Antibody Fv variants against a Pseudomonas DUF2190 family protein

Target, the DUF2190 family protein: MNGVLVSRADFLVAPAIVPSDNGTISRADVAGNRATYVLPLYEGIEVGDEYALYVDTDGPWDWFSSGNITSTTEVVTRAVFDALFAGATVATAYYRIKKQGGEVRSDQAVYQVVD

Starting heavy (HC) and light (LC) variable domains, each numbered sequentially: VH: QVQLVQSGAEVKKPGASVKVSCKAFGYDFTNFLIHWVRQAPGQGLEWVGWIHPFDGEPNYAQKFQGRVTMTRDTSISTAYMELSRLRSDDTAVYYCARDLSRKGTLDIWGQGTMVTVSS VL: DIQMTQSPSSVSASVGDRVTIACRASESISNYLNWYQQRPGKAPQLLIYAASDLFSGVPSRFSGSGSGTDFTLTINSLQPEDFATYYCQQSKSSPLTFGGGTKLEIK

Predicted complex (target, then binder):
């Protein structure tokens, strides 16, 4: 086994920001608050799980949203305001899930933000 | 209407504690940090710290570490700041403020709570 | 801690004047710079964020410029309601720090 070994048990699948292309977010494509944070149907998803959604940037804004899982068959989506991307060159999306037995973290999705 | 409403003025003696409340209206309380900033009479603004209402995690200015405690009650959308071992130089108006950017851009401020510390 | 230095500490001006207020950071803060207006007896109000972005509802006679360590707030054509104290504030790193304020008085 070559390369970096990452235990799947430690991290859930990364989230996505759409629209995006090969790890790149275009400011024109997300203008007018058209960006969407997509929380995947992560392994072990249960109704009542508490989610905390993050987008951290190298700009003057970060983004956060929280809630509870109400369906294990429909993805959670949240609108992300376009000002988040206007002042940034890198955006990093991730989430945390709080269950009765503790907190589980996702992998990160790292995006380059371009014009 | 988005607003923050604070508890009323307090008069305290040196060595006492004060707890100021800050109730949020018109937005999702857990989605934004709450900062506390104070202003001594005739002086500028001094940052005390912030709390993340979602998980209750605080961050304090080093000057206040060990004397300040920030908490919240999400069921009533209320943040609290408690300052202990009060001194006369803690006399100030204490503001709570919402962090729009999660990076310290304070867009909505409470009306302020005057705390007077005197013998 | 990042120190924020404002100048001047006070300025007298007339309605219709153009006023500039300077803010200097002790180290680079990129564009992590906010401006607030505080009228007597009131809480501060956000005017400018990210050094130059006008907050919603703020009149266009206010503008901000600069990056790194040197920043400027400009008020074109002063109105009676603009006589207040103005604060810059860095948001690059903890602790958040404010400038000492600039009091704008009617001449």
């Amino acid at each position: 086994m070559n390369g970096v070994l990452v235990s799947r048990a430690d991290f859930l699948v990364a989230p996505a920001i759409v629209p995006s292309d090969n790890g790149t977010i275009s400011r024109a494509d997300v203008a007018g608050n058209r960006a969407t944070y997509v929380l995947p149907l992560y392994e072990g998803i249960e109704v009542g799980d508490e989610y905390a959604l993050y987008v951290d940037t190298d700009g003057p804004w970060d983004w956060f949203s929280s809630g509870n899982i109400t369906s294990t068959t429909e993805v959670v989506t949240r609108a992300v305001f376009d000002a988040l991307f206007a002042g940034a060159t890198v955006a990093t999306a991730y989430y945390r899930i709080k269950k009765q037995g503790g907190e589980v973290r996702s992998d990160q999705a790292v995006y380059q933000v371009v014009d | 209407q988005v607003q923050l409403v604070q508890s009323g003025a307090e008069v305290k003696k040196p060595g006492a504690s004060v707890k100021v409340s800050c109730k949020a209206f018109g937005y999702d309380f857990t989605n934004f940090l709450i900062h506390w900033v104070r202003q001594a009479p005739g002086q500028g603004l001094e940052w005390v710290g912030w709390i993340h209402p979602f998980d209750g995690e605080p961050n304090y200015a080093q000057k206040f570490q060990g004397r300040v405690t920030m908490t919240r009650d999400t069921s009533i959308s209320t943040a609290y700041m408690e300052l202990s071992r009060l001194r006369s130089d803690d006399t100030a108006v204490y503001y709570c403020a919402r962090d729009l950017s999660r990076k310290g851009t304070l867009d909505i401020w409470g009306q302020g709570t005057m705390v007077t510390v005197s013998s | 801690d990042i120190q924020m230095t404002q100048s001047p500490s006070s300025v007298s001006a007339s309605v219709g004047d153009r006023v500039t207020i300077a803010c200097r950071a002790s180290e680079s803060i990129s564009n992590y710079l906010n401006w607030y207006q505080q009228r007597p007896g009131k809480a501060p109000q956000l005017l400018i964020y990210a050094a130059s972005d006008l907050f919603s509802g703020v009149p266009s006679r206010f503008s901000g410029s600069g990056s790194g360590t040197d920043f400027t707030l400009t008020i074109n054509s002063l109105q009676p309601e603009d006589f207040a104290t103005y604060y810059c504030q860095q948001s690059k790193s903890s602790p958040l720090t404010f400038g000492g304020g600039t009091k704008l008085e009617i001449k």

All structures and binding effects described here were computed, and none was measured.

1. HC Leu100Tyr changed a CDR-H3 residue that rested against Trp61 in a target loop. The variant ranked far worse than the starting design. It could not be placed reliably on the target, perhaps because the space beside Trp61 was too tight for a phenol ring.

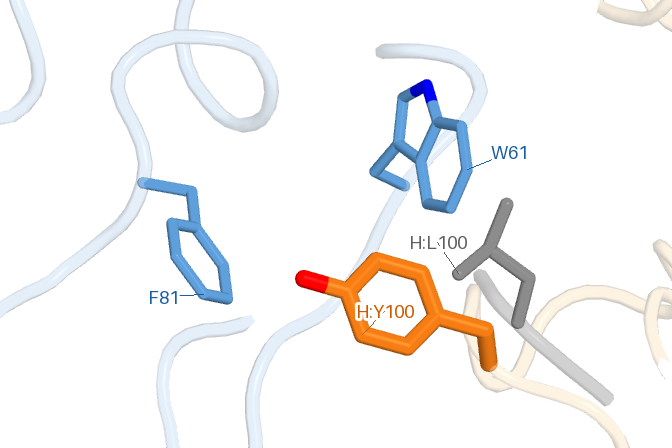
HC Leu100Tyr is shown with the old side chain in gray, the new one in orange, and target Trp61 and Phe81 in blue. Only one of the repeated predictions is pictured each time, with dashes for its possible hydrogen bonds; the text follows the consensus of the predictions, so the two can differ.

2. HC Phe54Ser replaced a CDR-H2 ring that lay across the target strand residues Glu50, Ala52, Phe64 and Ser66. Predicted affinity decreased sharply, and no dependable binding mode emerged. A small, polar serine probably left bare the surface that phenylalanine had covered.

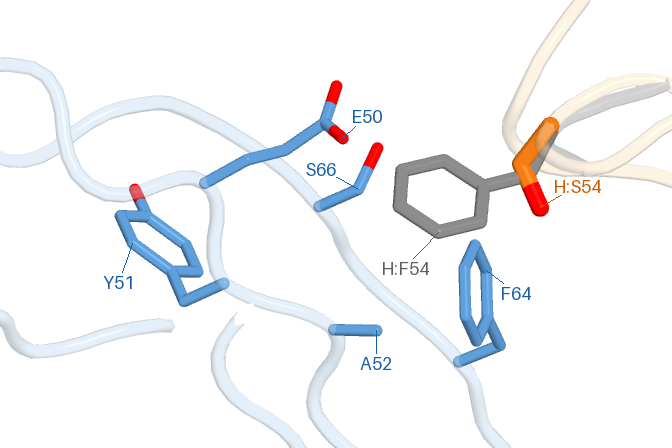
HC Phe54Ser is laid onto the earlier design's pose beside target Glu50, Tyr51, Ala52, Phe64 and Ser66.

3. In CDR-H1, HC Thr30Phe altered a residue that only grazed target Phe64 and Ser66. This replacement ranked worse. The modelled complex was too uncertain to supply new contacts, though a bulky ring may have been hard to fit at this edge of the interface.

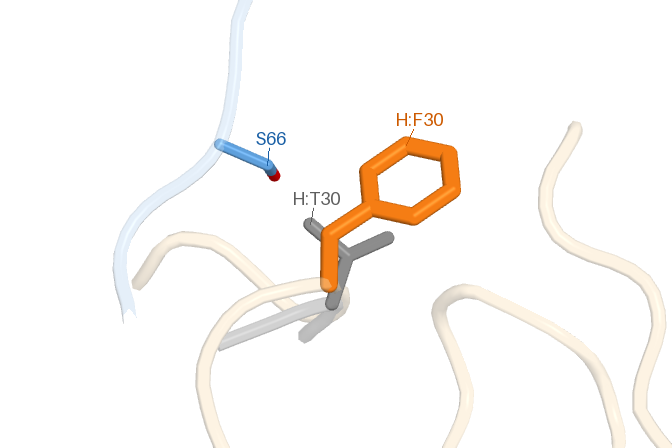
HC Thr30Phe appears with target Ser66.

4. HC Lys103His changed a CDR-H3 lysine that hydrogen-bonded to the target backbone at Thr57 and Gly59, lay along Pro60, Trp61 and Asp62, and formed a salt bridge with Asp62. The result was a large decrease in predicted affinity, with no trustworthy pose. Histidine, shorter and mostly neutral, presumably supplied neither the reach nor the charge.

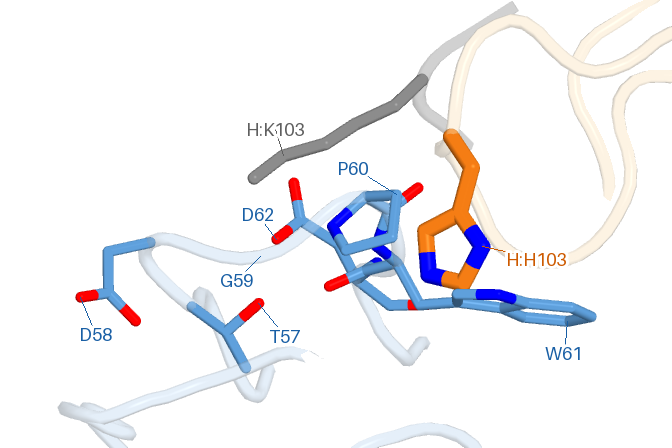
HC Lys103His is superimposed on the earlier pose, with target residues Thr57 through Asp62.

5. HC Arg102Trp replaced the neighboring CDR-H3 residue, which leaned on target Asp62, Trp63 and Phe64. It ranked far worse, and its position on the target was unresolved. A rigid indole may have been unable to follow the surface as the flexible, positively charged arginine had.

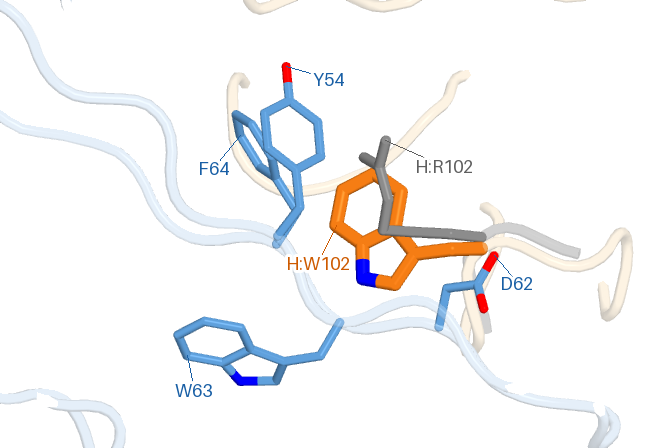
HC Arg102Trp is overlaid on the earlier pose near target Tyr54, Asp62, Trp63 and Phe64.

6. LC Tyr32Thr changed a CDR-L1 tyrosine that covered target Gly59 and Pro60 and hydrogen-bonded to the backbone of Asp58 and Gly59. Predicted affinity was essentially unchanged, so the starting design remained the running best. Threonine kept only the Pro60 contact, which suggested that the tyrosine's hydrogen bonds brought little net benefit.

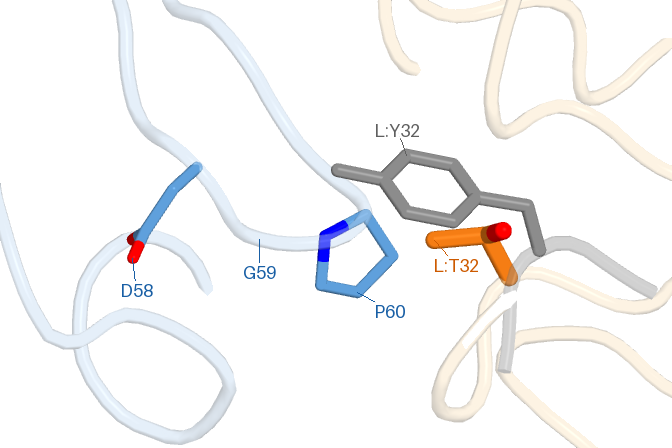
LC Tyr32Thr is drawn with target Asp58, Gly59 and Pro60.

7. HC Ser101Pro altered a CDR-H3 serine that sat against target Trp61 and shared a backbone-to-backbone hydrogen bond with Asp62. The variant ranked far below the running best and had no reliable pose. Proline lacks an amide hydrogen and restricts the backbone, and either property could have disrupted that pairing.

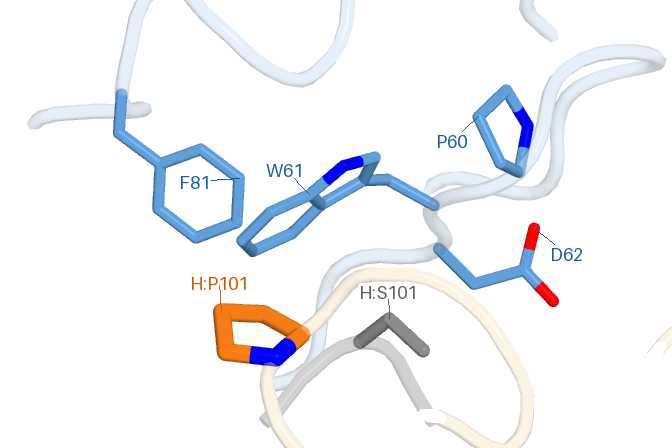
HC Ser101Pro is placed on the earlier pose alongside target Pro60, Trp61, Asp62 and Phe81.

8. HC His52Leu exchanged a CDR-H2 residue in contact with target Phe64. The ranking hardly moved, and histidine was retained. Leucine made no persistent contact, while HC Asn31 gained one with target Ser65. The gain may have offset the loss, or the histidine may simply have contributed little.

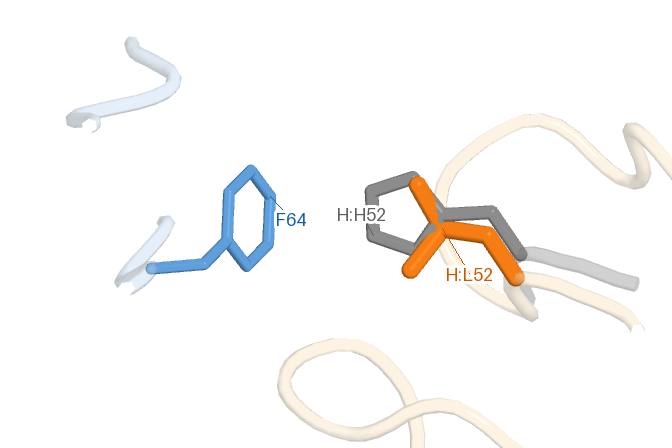
HC His52Leu is shown beside target Phe64.

9. HC Ser101Trp returned to the serine that touched target Trp61 and paired with the Asp62 backbone. Predicted affinity decreased steeply, leaving no credible arrangement of the complex. Tryptophan keeps its amide hydrogen, so crowding was the likelier cause here.

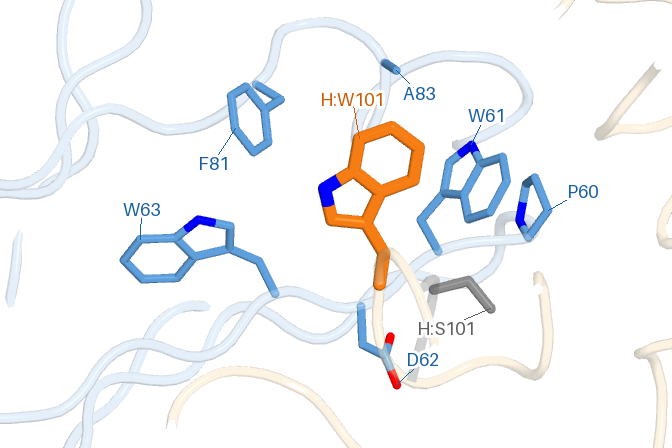
HC Ser101Trp appears among target Pro60, Trp61, Asp62, Trp63, Phe81 and Ala83.

10. LC Tyr32Phe removed the hydroxyl from the CDR-L1 residue that lay on target Gly59 and Pro60 and bonded to the Asp58 and Gly59 backbone. This step ranked better and became the running best. The ring still covered Gly59 and Pro60, although the hydrogen bonds were gone. Read with the threonine result, this suggested that the ring was useful, while the hydroxyl cost more to strip of water than its bonds repaid.

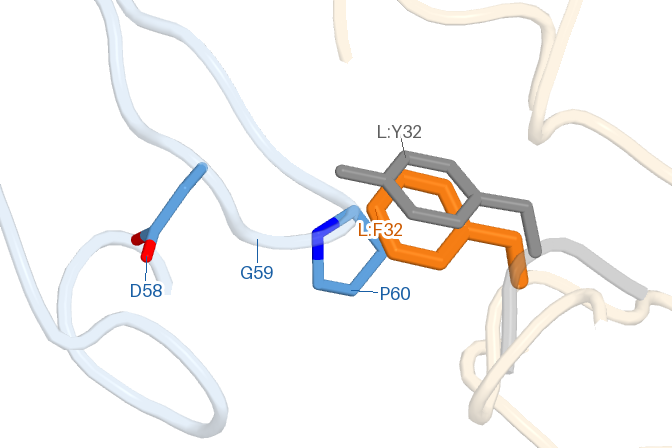
LC Tyr32Phe is shown with target Asp58, Gly59 and Pro60.

11. LC Tyr49Phe made the same chemical change at a framework position that abutted target Trp61. Predicted affinity stayed about level, and the replacement was not carried forward. Phenylalanine preserved the Trp61 contact, so the hydroxyl appeared to matter little either way.

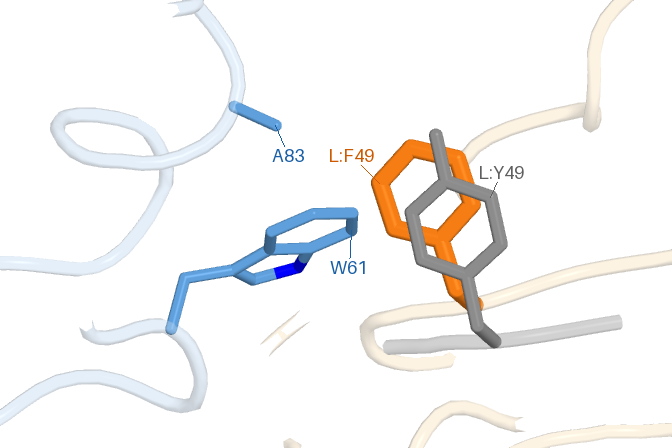
LC Tyr49Phe is drawn next to target Trp61 and Ala83.

12. HC Ser101Met put a flexible side chain on the CDR-H3 residue that met target Trp61 and the Asp62 backbone. It ranked far worse than the running best and yielded no convincing pose. Together with the proline and tryptophan results, this pointed to a need for a small residue with an ordinary backbone.

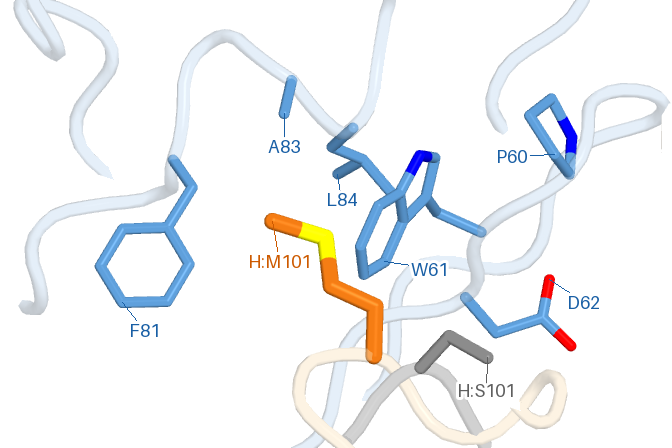
HC Ser101Met appears with target Pro60, Trp61, Asp62, Phe81, Ala83 and Leu84.

13. HC Leu100Phe replaced the CDR-H3 leucine lying against target Trp61. Predicted affinity decreased. Phenylalanine still reached Trp61, but LC Asn31 lost its contact with target Pro60. The larger side chain may have nudged the target loop away from the LC, consistent with the crowding inferred for tyrosine.

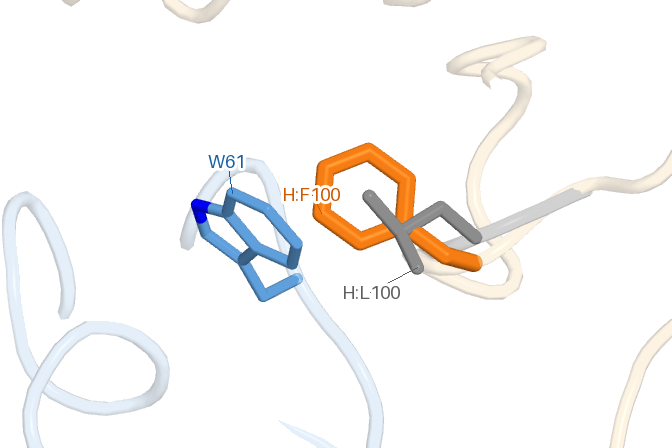
HC Leu100Phe is shown beside target Trp61.

14. LC Asp53Asn changed a CDR-L2 residue that had no lasting contact with the target. The variant ranked better, and the replacement joined LC Tyr32Phe in the running best. Asparagine merely brushed Ala86 in a target loop, too little to explain the gain. Removing a negative charge might have eased repulsion from a site that included target Asp58 and Asp62.

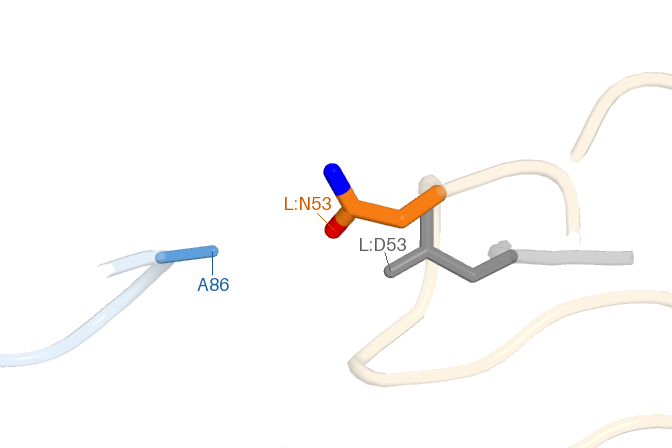
LC Asp53Asn is drawn with target Ala86.

15. HC Lys103Leu exchanged the lysine that ran along target Pro60 to Asp62, bonded to the Thr57 and Gly59 backbone and paired with the Asp62 charge. A large decrease in predicted affinity followed, and the binding geometry was left uncertain. Leucine could offer neither side-chain hydrogen bonds nor a salt bridge, so hydrophobic contact alone was apparently insufficient.

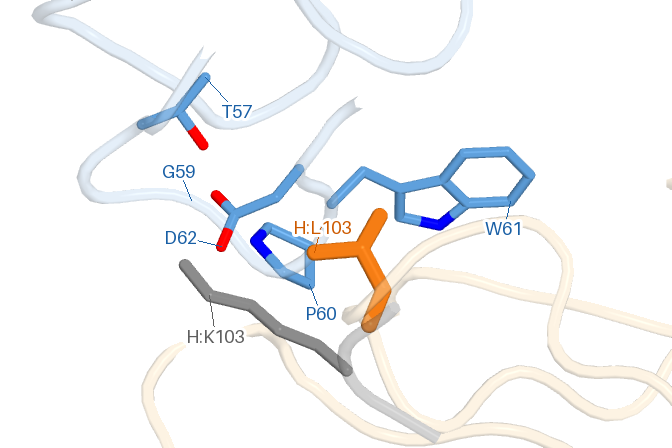
HC Lys103Leu is laid onto the earlier pose with target Thr57, Gly59, Pro60, Trp61 and Asp62.

16. HC Leu100Pro altered the CDR-H3 leucine, which in the running best touched target Trp61 and Phe81. Predicted affinity increased, and the replacement was kept. Proline retained only the Trp61 contact, so added packing at this position did not account for the result. Its compact ring may have avoided the crowding inferred for the aromatics while holding CDR-H3 in a shape suited to the target loop.

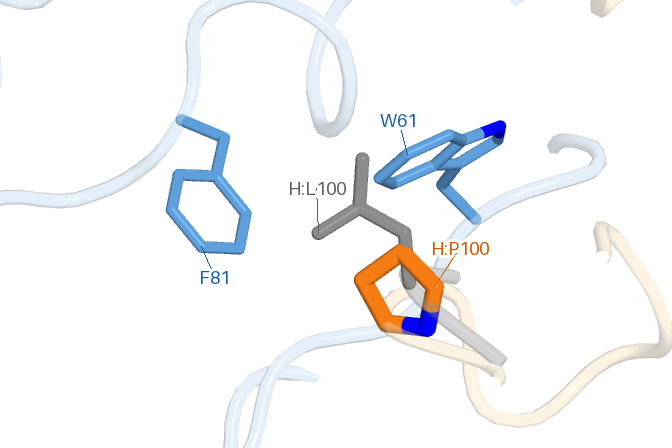
HC Leu100Pro appears with target Trp61 and Phe81.

The best design overall carried LC Tyr32Phe + LC Asp53Asn + HC Leu100Pro. It ranked far better than the start, and its interface was predicted with confidence.

Its sequence: VH: QVQLVQSGAEVKKPGASVKVSCKAFGYDFTNFLIHWVRQAPGQGLEWVGWIHPFDGEPNYAQKFQGRVTMTRDTSISTAYMELSRLRSDDTAVYYCARDPSRKGTLDIWGQGTMVTVSS VL: DIQMTQSPSSVSASVGDRVTIACRASESISNFLNWYQQRPGKAPQLLIYAASNLFSGVPSRFSGSGSGTDFTLTINSLQPEDFATYYCQQSKSSPLTFGGGTKLEIK

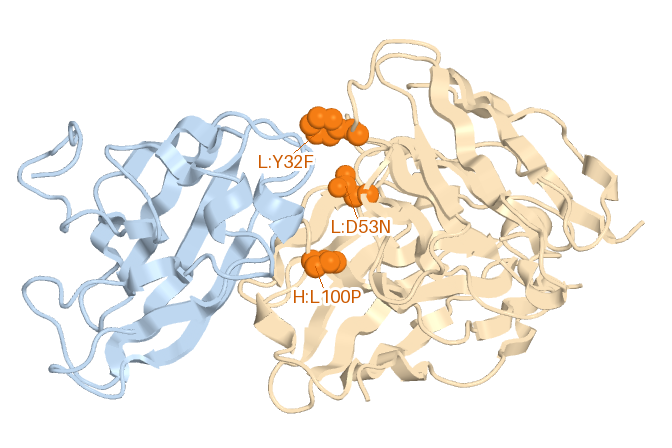
The whole final complex is shown with the target in pale blue, the binder in pale orange, and side chains that differ from the start as orange spheres.

Taken together, the predictions favored a binder whose CDR-H3 closely followed the target from Thr57 to Phe64. That meant a compact residue, best of all proline, at HC 100 against target Trp61, and a small HC Ser101 pairing with the Asp62 backbone. It also meant long, positive side chains at HC Arg102 and Lys103, the lysine reaching both the target backbone and the Asp62 carboxylate.

Around that center, the predictions favored aromatic rings: HC Phe54 over the target strands and LC Phe32 over target Gly59 and Pro60. Either tyrosine or phenylalanine served at LC 49 beside target Trp61, and neutral asparagine was preferred to aspartate at LC 53. HC 52 tolerated leucine. In the final model, HC Thr30 and Asn31 also hydrogen-bonded to target Ser66, though no step isolated the value of those bonds.

The changes to avoid, by these predictions, were aromatic bulk at HC 30, 100 or 102, proline or a large side chain at HC 101, loss of the ring at HC 54, and loss of the lysine's charged tip at HC 103.